# Editing a minibinder against phosphonoacetaldehyde hydrolase

The target is a bacterial phosphonoacetaldehyde hydrolase, an enzyme that cleaves a carbon–phosphorus bond. All structures and binding effects described here are computed, and none has been tested by experiment.

Target sequence: MKIQAVIFDLAGTTVQDDNSVVKCLDDALRAGGYEVAFAELNGRMGIPKPLAVRQVATGASDEEIEAIHADFQRRMIAFYRETPDVKEIEGASDTFRWLKSKGIKIGLDTGFDRATVEVLLNRLPWQGLIDASVTSDEVERGRPHPDLIFEAMKRLGVSDVEAVAKVGDTPSDLGEGTSAGCGMVIGVWAGTHTQEQLSSYPHTHLIESVADLPSLLERLDVLA

Starting binder sequence: SERRIERLRAELEDIREMIEKYGKTILESIEKVEKAEEEGASEEKIEEAIMFLAMVIAAYFQSLKRYRRTAEELEEAEEEEEEEQ

The two are predicted to dock like this:
């Protein structure tokens, strides 16, 4: 089997996240009158944010969910715009350059919407490295459904899902890659979930960080 | 080639362990769906549990396919090593 593309998540996988996404969501929920435990919020990272709100704000009306989601979007955009240091996970761009040197295409998918992603990507040193990105508002179903993967494959020009590796730091990333039938479904534990937490979800491999991806791919002999 | 054979054998053992783990997880996931229904969980939470079960079943079958493919590679590697001797 040869890998033709790698599709990465953002926050917690390729972008540093000191629980900032969970905090923004928690702040929006509290402003909307809902108090939700950290474990409940963290367990839903990576899925579409309106769906995450619906799942944890039990009994909320559609209007309440839309308001909380809009508030979350404003908070998240403000965070990425204003934070002095928006940083990649150590080694992320080096890994991207290594993949490109092997002719492997690089995709991003995310539970964020396009507006948030554009603000985030403008803060990162990834110009010319990313071949395509897909956001949750650009597909019918977000994680753990395969829709983001299939749309990313289309934009990357890759037709064989077994030639795709999905890399992420959340259970929803692992579910997404598994649901799509990706040839590799790789969890990274240096993000928002521990190795133990990720190990209970379907995956093909677990590594500490995206920086370890080149050595994994060489060891498995999956390069062209 | 002895190095390749050892790598493939280790990989087969890892895949076999994953198959066993997913089998247990399937049974646990069935119990989670039953518990969610008994507790009167929301339709969204019940659907989430069913989706997880479906994903583990898919991973189980994918692991079986990986096992078969890796076992065939090992047989080929062992045949090549014998022919070289």
């Amino acid at each position: 089997m040869k890998i033709q593309a790698v599709i990465f998540d953002l926050a917690g996988t390729t972008v540093q996240d000191d629980n900032s996404v969970v905090k923004c969501l928690d702040d929006a929920l509290r402003a909307g009158g809902y108090e939700v435990a950290f474990a409940e919020l963290n367990g839903r990272m990576g899925i579409p944010k309106p769906l995450a709100v619906r799942q944890v704000a039990t009994g909320a009306s559609d209007e309440e969910i839309e308001a909380i989601h809009a508030d979350f979007q404003r908070r998240m955009i403000a965070f990425y715009r204003e934070t002095p240091d928006v940083k990649e996970i150590e080694g992320a761009s080096d890994t991207f350059r290594w993949l490109k040197s092997k002719g492997i295409k690089i995709g991003l998918d995310t539970g964020f919407d396009r507006a948030t992603v554009e603000v985030l990507l403008n803060r990162l040193p990834w110009q010319g490295l990313i071949d395509a990105s897909v956001t949750s508002d650009e597909v019918e179903r977000g994680r753990p459904h395969p829709d983001l993967i299939f749309e990313a494959m289309k934009r990357l020009g890759v037709s064989d899902v077994e030639a795709v590796a999905k890399v992420g730091d959340t259970p929803s990333d692992l579910g997404e890659g598994t649901s799509a039938g990706c040839g590799m479904v790789i969890g990274v534990w240096a993000g928002t979930h521990t190795q133990e937490q990720l190990s209970s979800y379907p995956h093909t491999h677990l590594i500490e960080s995206v920086a370890d991806l080149p050595s994994l791919l060489e060891r498995l002999d999956v390069l062209a | 080639s002895e190095r390749r054979i050892e790598r493939l054998r280790a990989e087969l053992e890892d895949i076999r362990e994953m198959i066993e783990k997913y089998g247990k997880t399937i049974l646990e996931s069935i119990e989670k769906v039953e518990k969610a229904e008994e507790e009167g969980a929301s339709e969204e939470k019940i659907e989430e549990a069913i989706m997880f079960l479906a994903m583990v079943i898919a991973a189980y079958f994918q692991s079986l396919k990986r096992y078969r493919r890796t076992a065939e590679e090992l047989e080929e590697a062992e045949e090549e090593e014998e022919e070289e001797q």

The site on the target combines a loop running from Tyr201 to Thr204, loop residues Pro144, His145 and Glu162, and a helical stretch containing Gly175, Thr178 and Ser179. The 85-residue binder meets it with its first and second helices. Each design is built on, and compared with, the baseline, meaning the best design up to that point.

## M18N and Y22W

In the binder's first helix, Met18 rests against target Thr204, while Tyr22 lies on target Pro202 and hydrogen-bonds to the backbone of His203. With M18N and Y22W together, the design scores above the starting binder and becomes the baseline. Asn18 only grazes Thr204, but Trp22 spreads across Tyr201, Pro202 and His203. The broader ring may more than repay the lost hydrogen bond, although neither edit is tested alone.

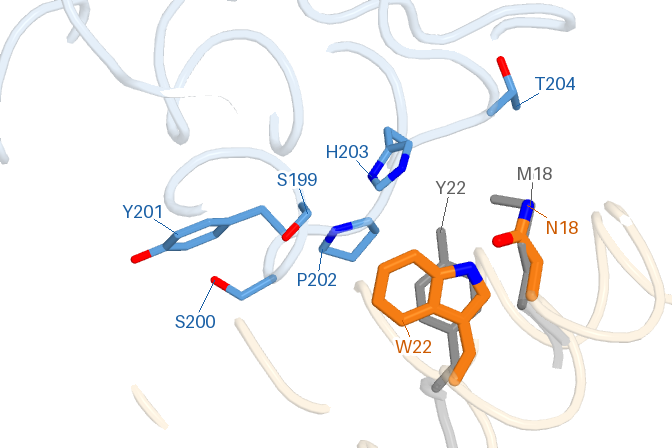
Y22W and M18N beside target residues Ser199 to Thr204, with old side chains in gray, new ones in orange and the target's residues in blue. Dashes in these pictures mark polar contacts in a single prediction; the text follows the consensus of the predictions, so the two can differ.

## F52L and R66S

These edits fall in the second helix, where Phe52 lies against target Tyr201 and Pro202, and Arg66 brushes target Thr204 and His205. The pair is predicted to be severely damaging and is dropped. The binder can no longer be placed reliably, so its new contacts are unknown. Losing an aromatic face against the loop is a plausible cause, but R66S may contribute.

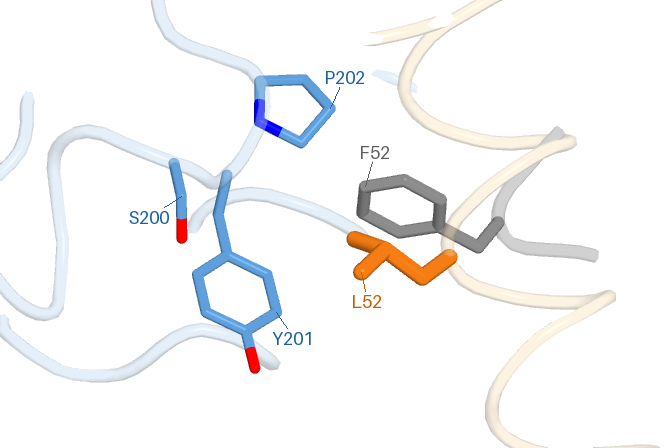
F52L with target Ser200, Tyr201 and Pro202.

## R69Q

Binder Arg69, further along the second helix, makes marginal contact with target Met1 and Glu162. Changing it to glutamine is predicted to be tolerated, and the baseline stands. Gln69 has no lasting partner, which suggests that the positive charge contributes little in this baseline.

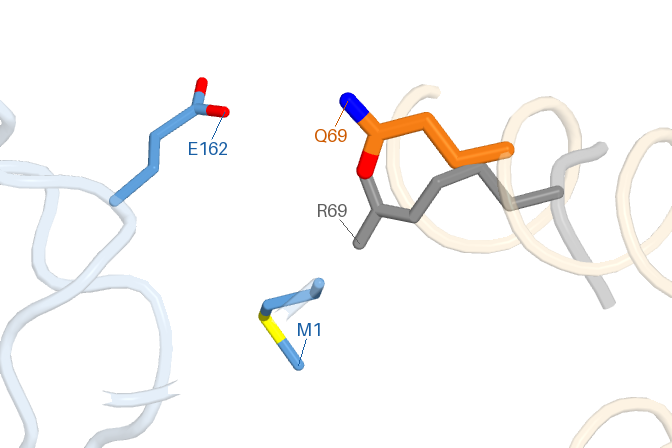
R69Q with target Met1 and Glu162.

## V56R

V56R replaces a small hydrophobic side chain in the second helix that sits on target Pro202. The design scores far below the baseline and is discarded. No dependable bound arrangement emerges. A charged group is probably costly to bury against the nonpolar proline ring.

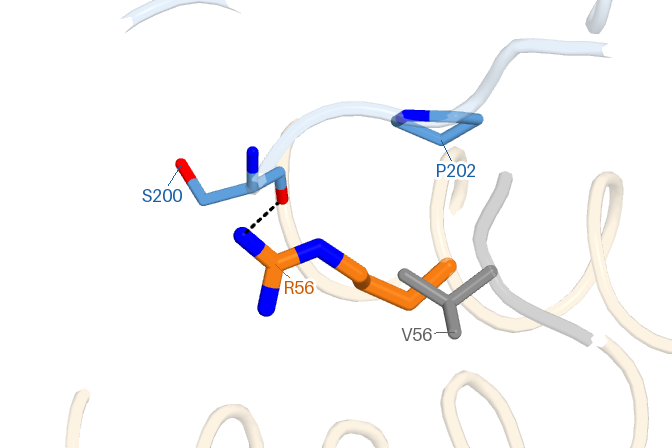
V56R with target Ser200 and Pro202.

## E48D

E48D shortens Glu48, a second-helix residue with no persistent target contact. The design scores level with the baseline and is not kept. Asp48 also finds no partner, as might be expected outside the packed interface.

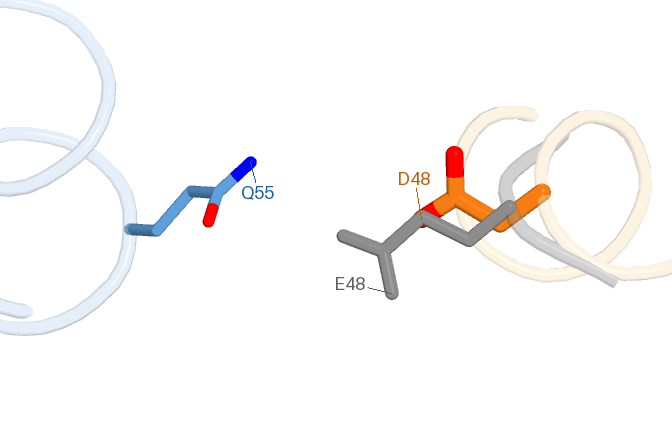
E48D with target Gln55.

## E48K

E48K reverses the charge of the same unengaged glutamate. The predicted effect is neutral, leaving the baseline in place. Lys48 comes near target Arg44, also positive, but a flexible side chain at the margin can presumably accommodate the repulsion.

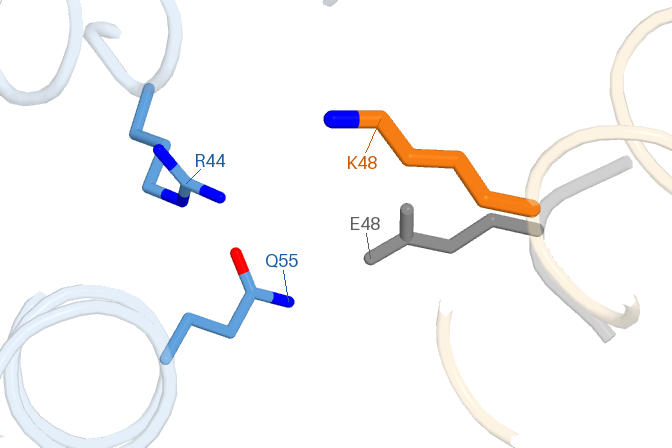
E48K with target Arg44 and Gln55.

## R69V

R69V puts a short, branched residue in place of the arginine that skims target Met1 and Glu162. The design scores about the same as the baseline, which keeps Arg69. Val69 makes no regular contact, so neither length nor charge appears necessary here.

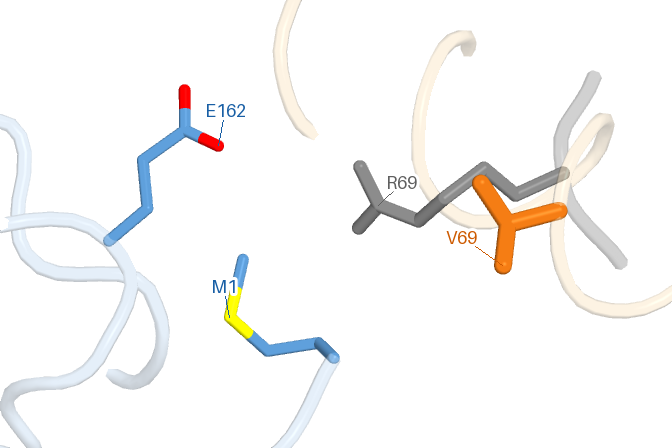
R69V with target Met1 and Glu162.

## V56F

V56F enlarges the binder side chain resting on target Pro202. This edit is predicted to be tolerated, though it is not carried forward. Phe56 reaches Tyr201 as well as Pro202, without evident benefit. Since a bulky ring fits, arginine's difficulty at this position probably stems from charge more than size.

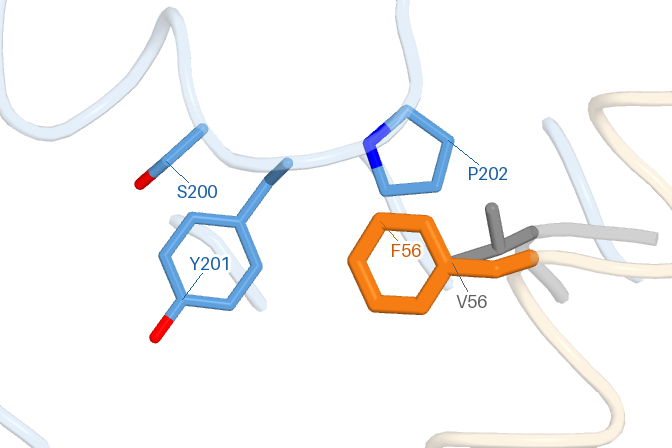
V56F with target Ser200, Tyr201 and Pro202.

## Q62L

Gln62, in the second helix, lightly touches target Gly181, Cys182 and Gly183. With leucine in its place, the design scores on a par with the baseline and is set aside. Leu62 settles against Gly181, but glycine has no side chain and may offer too little hydrophobic surface to matter.

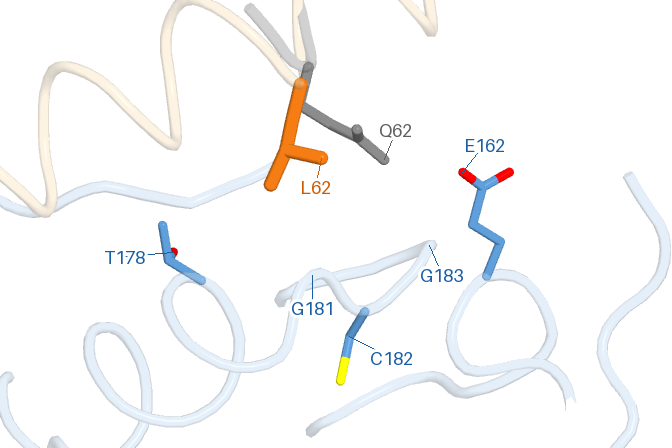
Q62L with target Thr178, Gly181, Cys182 and Gly183.

## E11K and R66E

Charges are reversed at Glu11, which leans on target Leu220 from the first helix, and at Arg66, which brushes target Thr204 and His205. The combination scores below the baseline and is rejected. Neither Lys11 nor Glu66 maintains a target contact. Either loss could explain the decline, and this design cannot separate them.

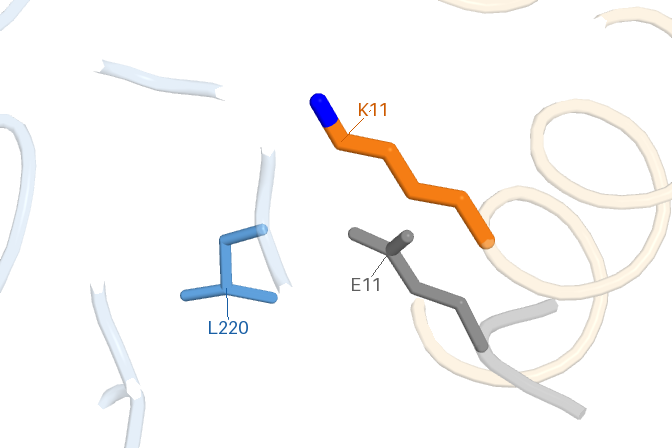
E11K with target Leu220.

## R69T

R69T offers a small polar substitute for the arginine on the fringe of target Met1 and Glu162. No appreciable change is predicted, and the baseline remains. Like glutamine and valine, threonine stays clear of the target, reinforcing the inference that this position is permissive.

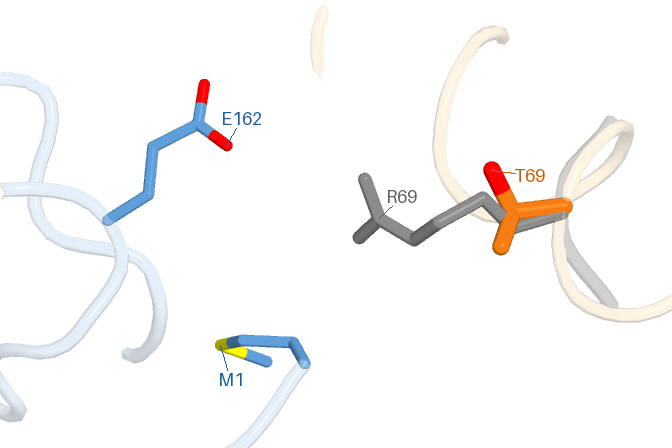
R69T with target Met1 and Glu162.

## R66Y

R66Y alone replaces the binder arginine that lightly contacts target Thr204 and His205. It is predicted to be damaging and is not adopted. Tyr66 makes only glancing contact with Met1 and His205. Arginine's charge or flexibility may suit this edge better, but such faint contacts do not explain the result.

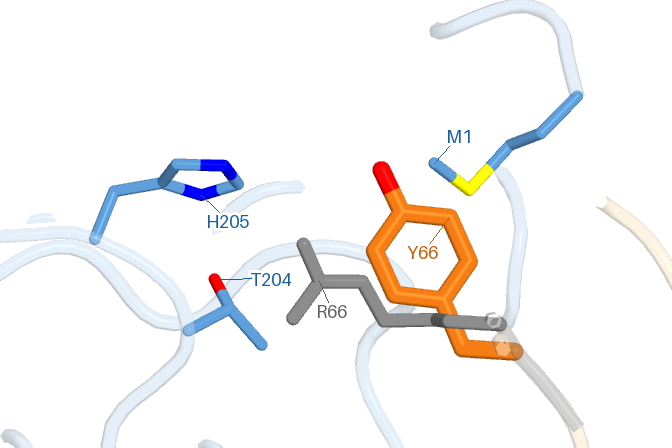
R66Y with target Met1, Thr204 and His205.

## F52L and R66E

This design alters both Phe52, which covers target Tyr201 and Pro202, and Arg66, at the edge of target Thr204 and His205. It scores far below the baseline and is abandoned. The binder's placement again becomes uncertain. Both designs containing F52L suffer heavily, whereas R66E paired with E11K costs less. This points toward Phe52 as an anchor, though F52L is never examined alone.

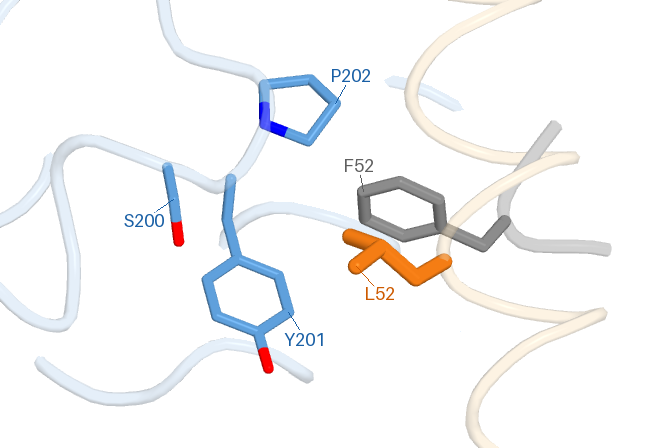
F52L beside target Ser200, Tyr201 and Pro202.

## A58K

Ala58, in the second helix, only just reaches target Thr178. Extending it to lysine is predicted to be advantageous, and A58K joins the baseline. Lys58 lies along Thr178 and Ser179 and hydrogen-bonds to the Ser179 backbone. Lysine likely suits this spot because its hydrocarbon stem can cover the helix surface while its amine reaches a backbone carbonyl.

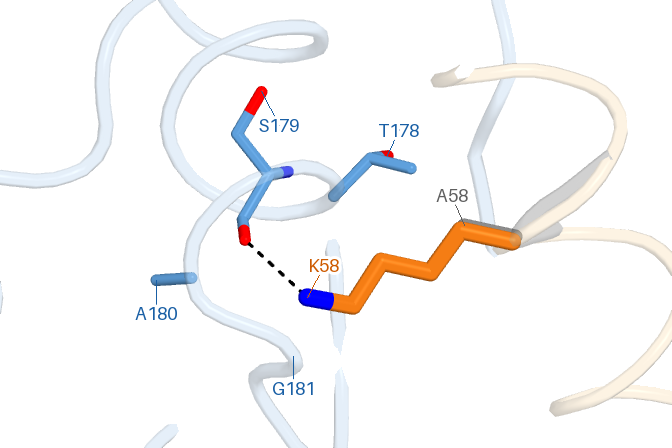
A58K with target Thr178, Ser179, Ala180 and Gly181.

## R7F

R7F replaces a first-helix arginine that forms a salt bridge with target Asp221. The design scores alongside the baseline, so Arg7 stays. Phe7 rests against Arg219 and Leu220. Elsewhere, binder Glu11 gains a hydrogen bond to target His205, and binder Gln62 gains one to the backbone of target Cys182. These gains may simply offset the lost salt bridge.

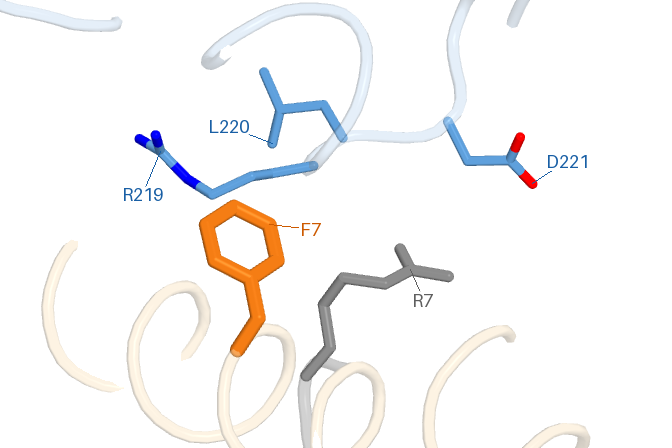
R7F with target Arg219, Leu220 and Asp221.

## M55I

Met55, in the second helix, nestles against target Pro144 and Gly175. With isoleucine there, the design scores above the baseline and replaces it. Ile55 retains those contacts and adds Thr178. Its branched, less flexible side chain probably fills this part of the surface more snugly.

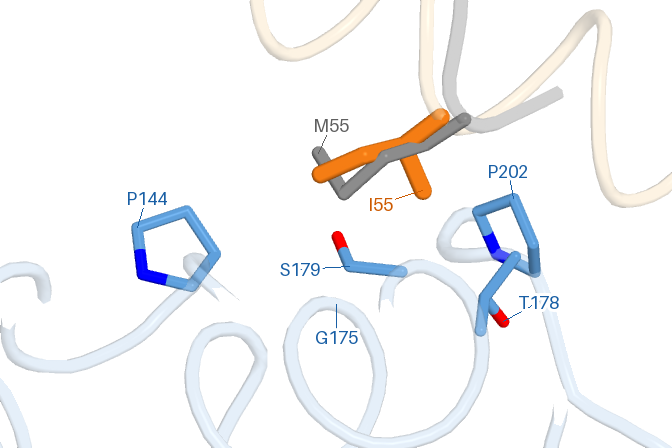
M55I with target Pro144, Gly175, Thr178, Ser179 and Pro202.

## The resulting design

The best design carries M18N, Y22W, M55I and A58K. It scores far above the starting binder, and its interface is predicted with confidence.

Final binder sequence: SERRIERLRAELEDIRENIEKWGKTILESIEKVEKAEEEGASEEKIEEAIMFLAIVIKAYFQSLKRYRRTAEELEEAEEEEEEEQ

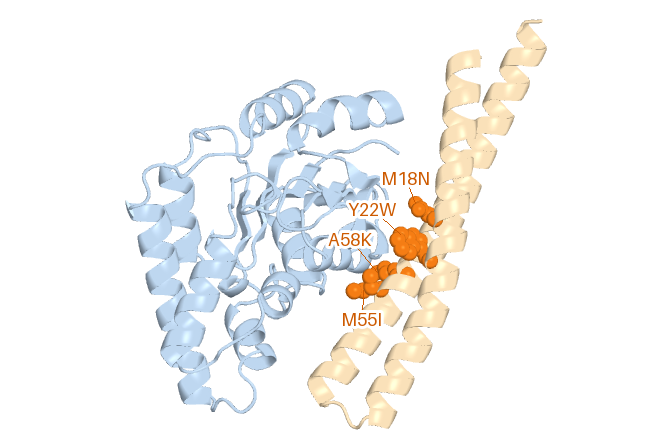
The final complex, with the target in pale blue, the binder in pale orange and side chains that differ from the start as orange spheres.

## What the target wants from a binder

The predictions favor a hydrophobic cluster around target Tyr201 and Pro202, formed by binder Trp22, Phe52, Val56 and Ala59. Aromatic rings appear to suit positions 22 and 52, although both were edited only in pairs, and position 56 accepts valine or phenylalanine. Beside this cluster, binder Met51 covers target Pro144 and His145, and position 55 favors isoleucine over methionine against Pro144, Gly175 and Thr178.

At the rim, the models favor a long hydrogen-bond donor, lysine, at position 58. Binder Lys58, Lys21 and Gln62 bond to the target backbone at Ser179, Ser199 and Thr178, respectively. Binder Lys65 and Arg69 form salt bridges with target Glu162 in the final model, although Arg69 appeared dispensable in an earlier baseline. Positions 7, 48 and 62 also tolerate the substitutions tried.

The predictions argue against arginine at position 56, tyrosine at 66, and reversing the charges of Glu11 and Arg66 together. They argue most strongly against burying charge at Pro202 or giving up Phe52 and Arg66 at once.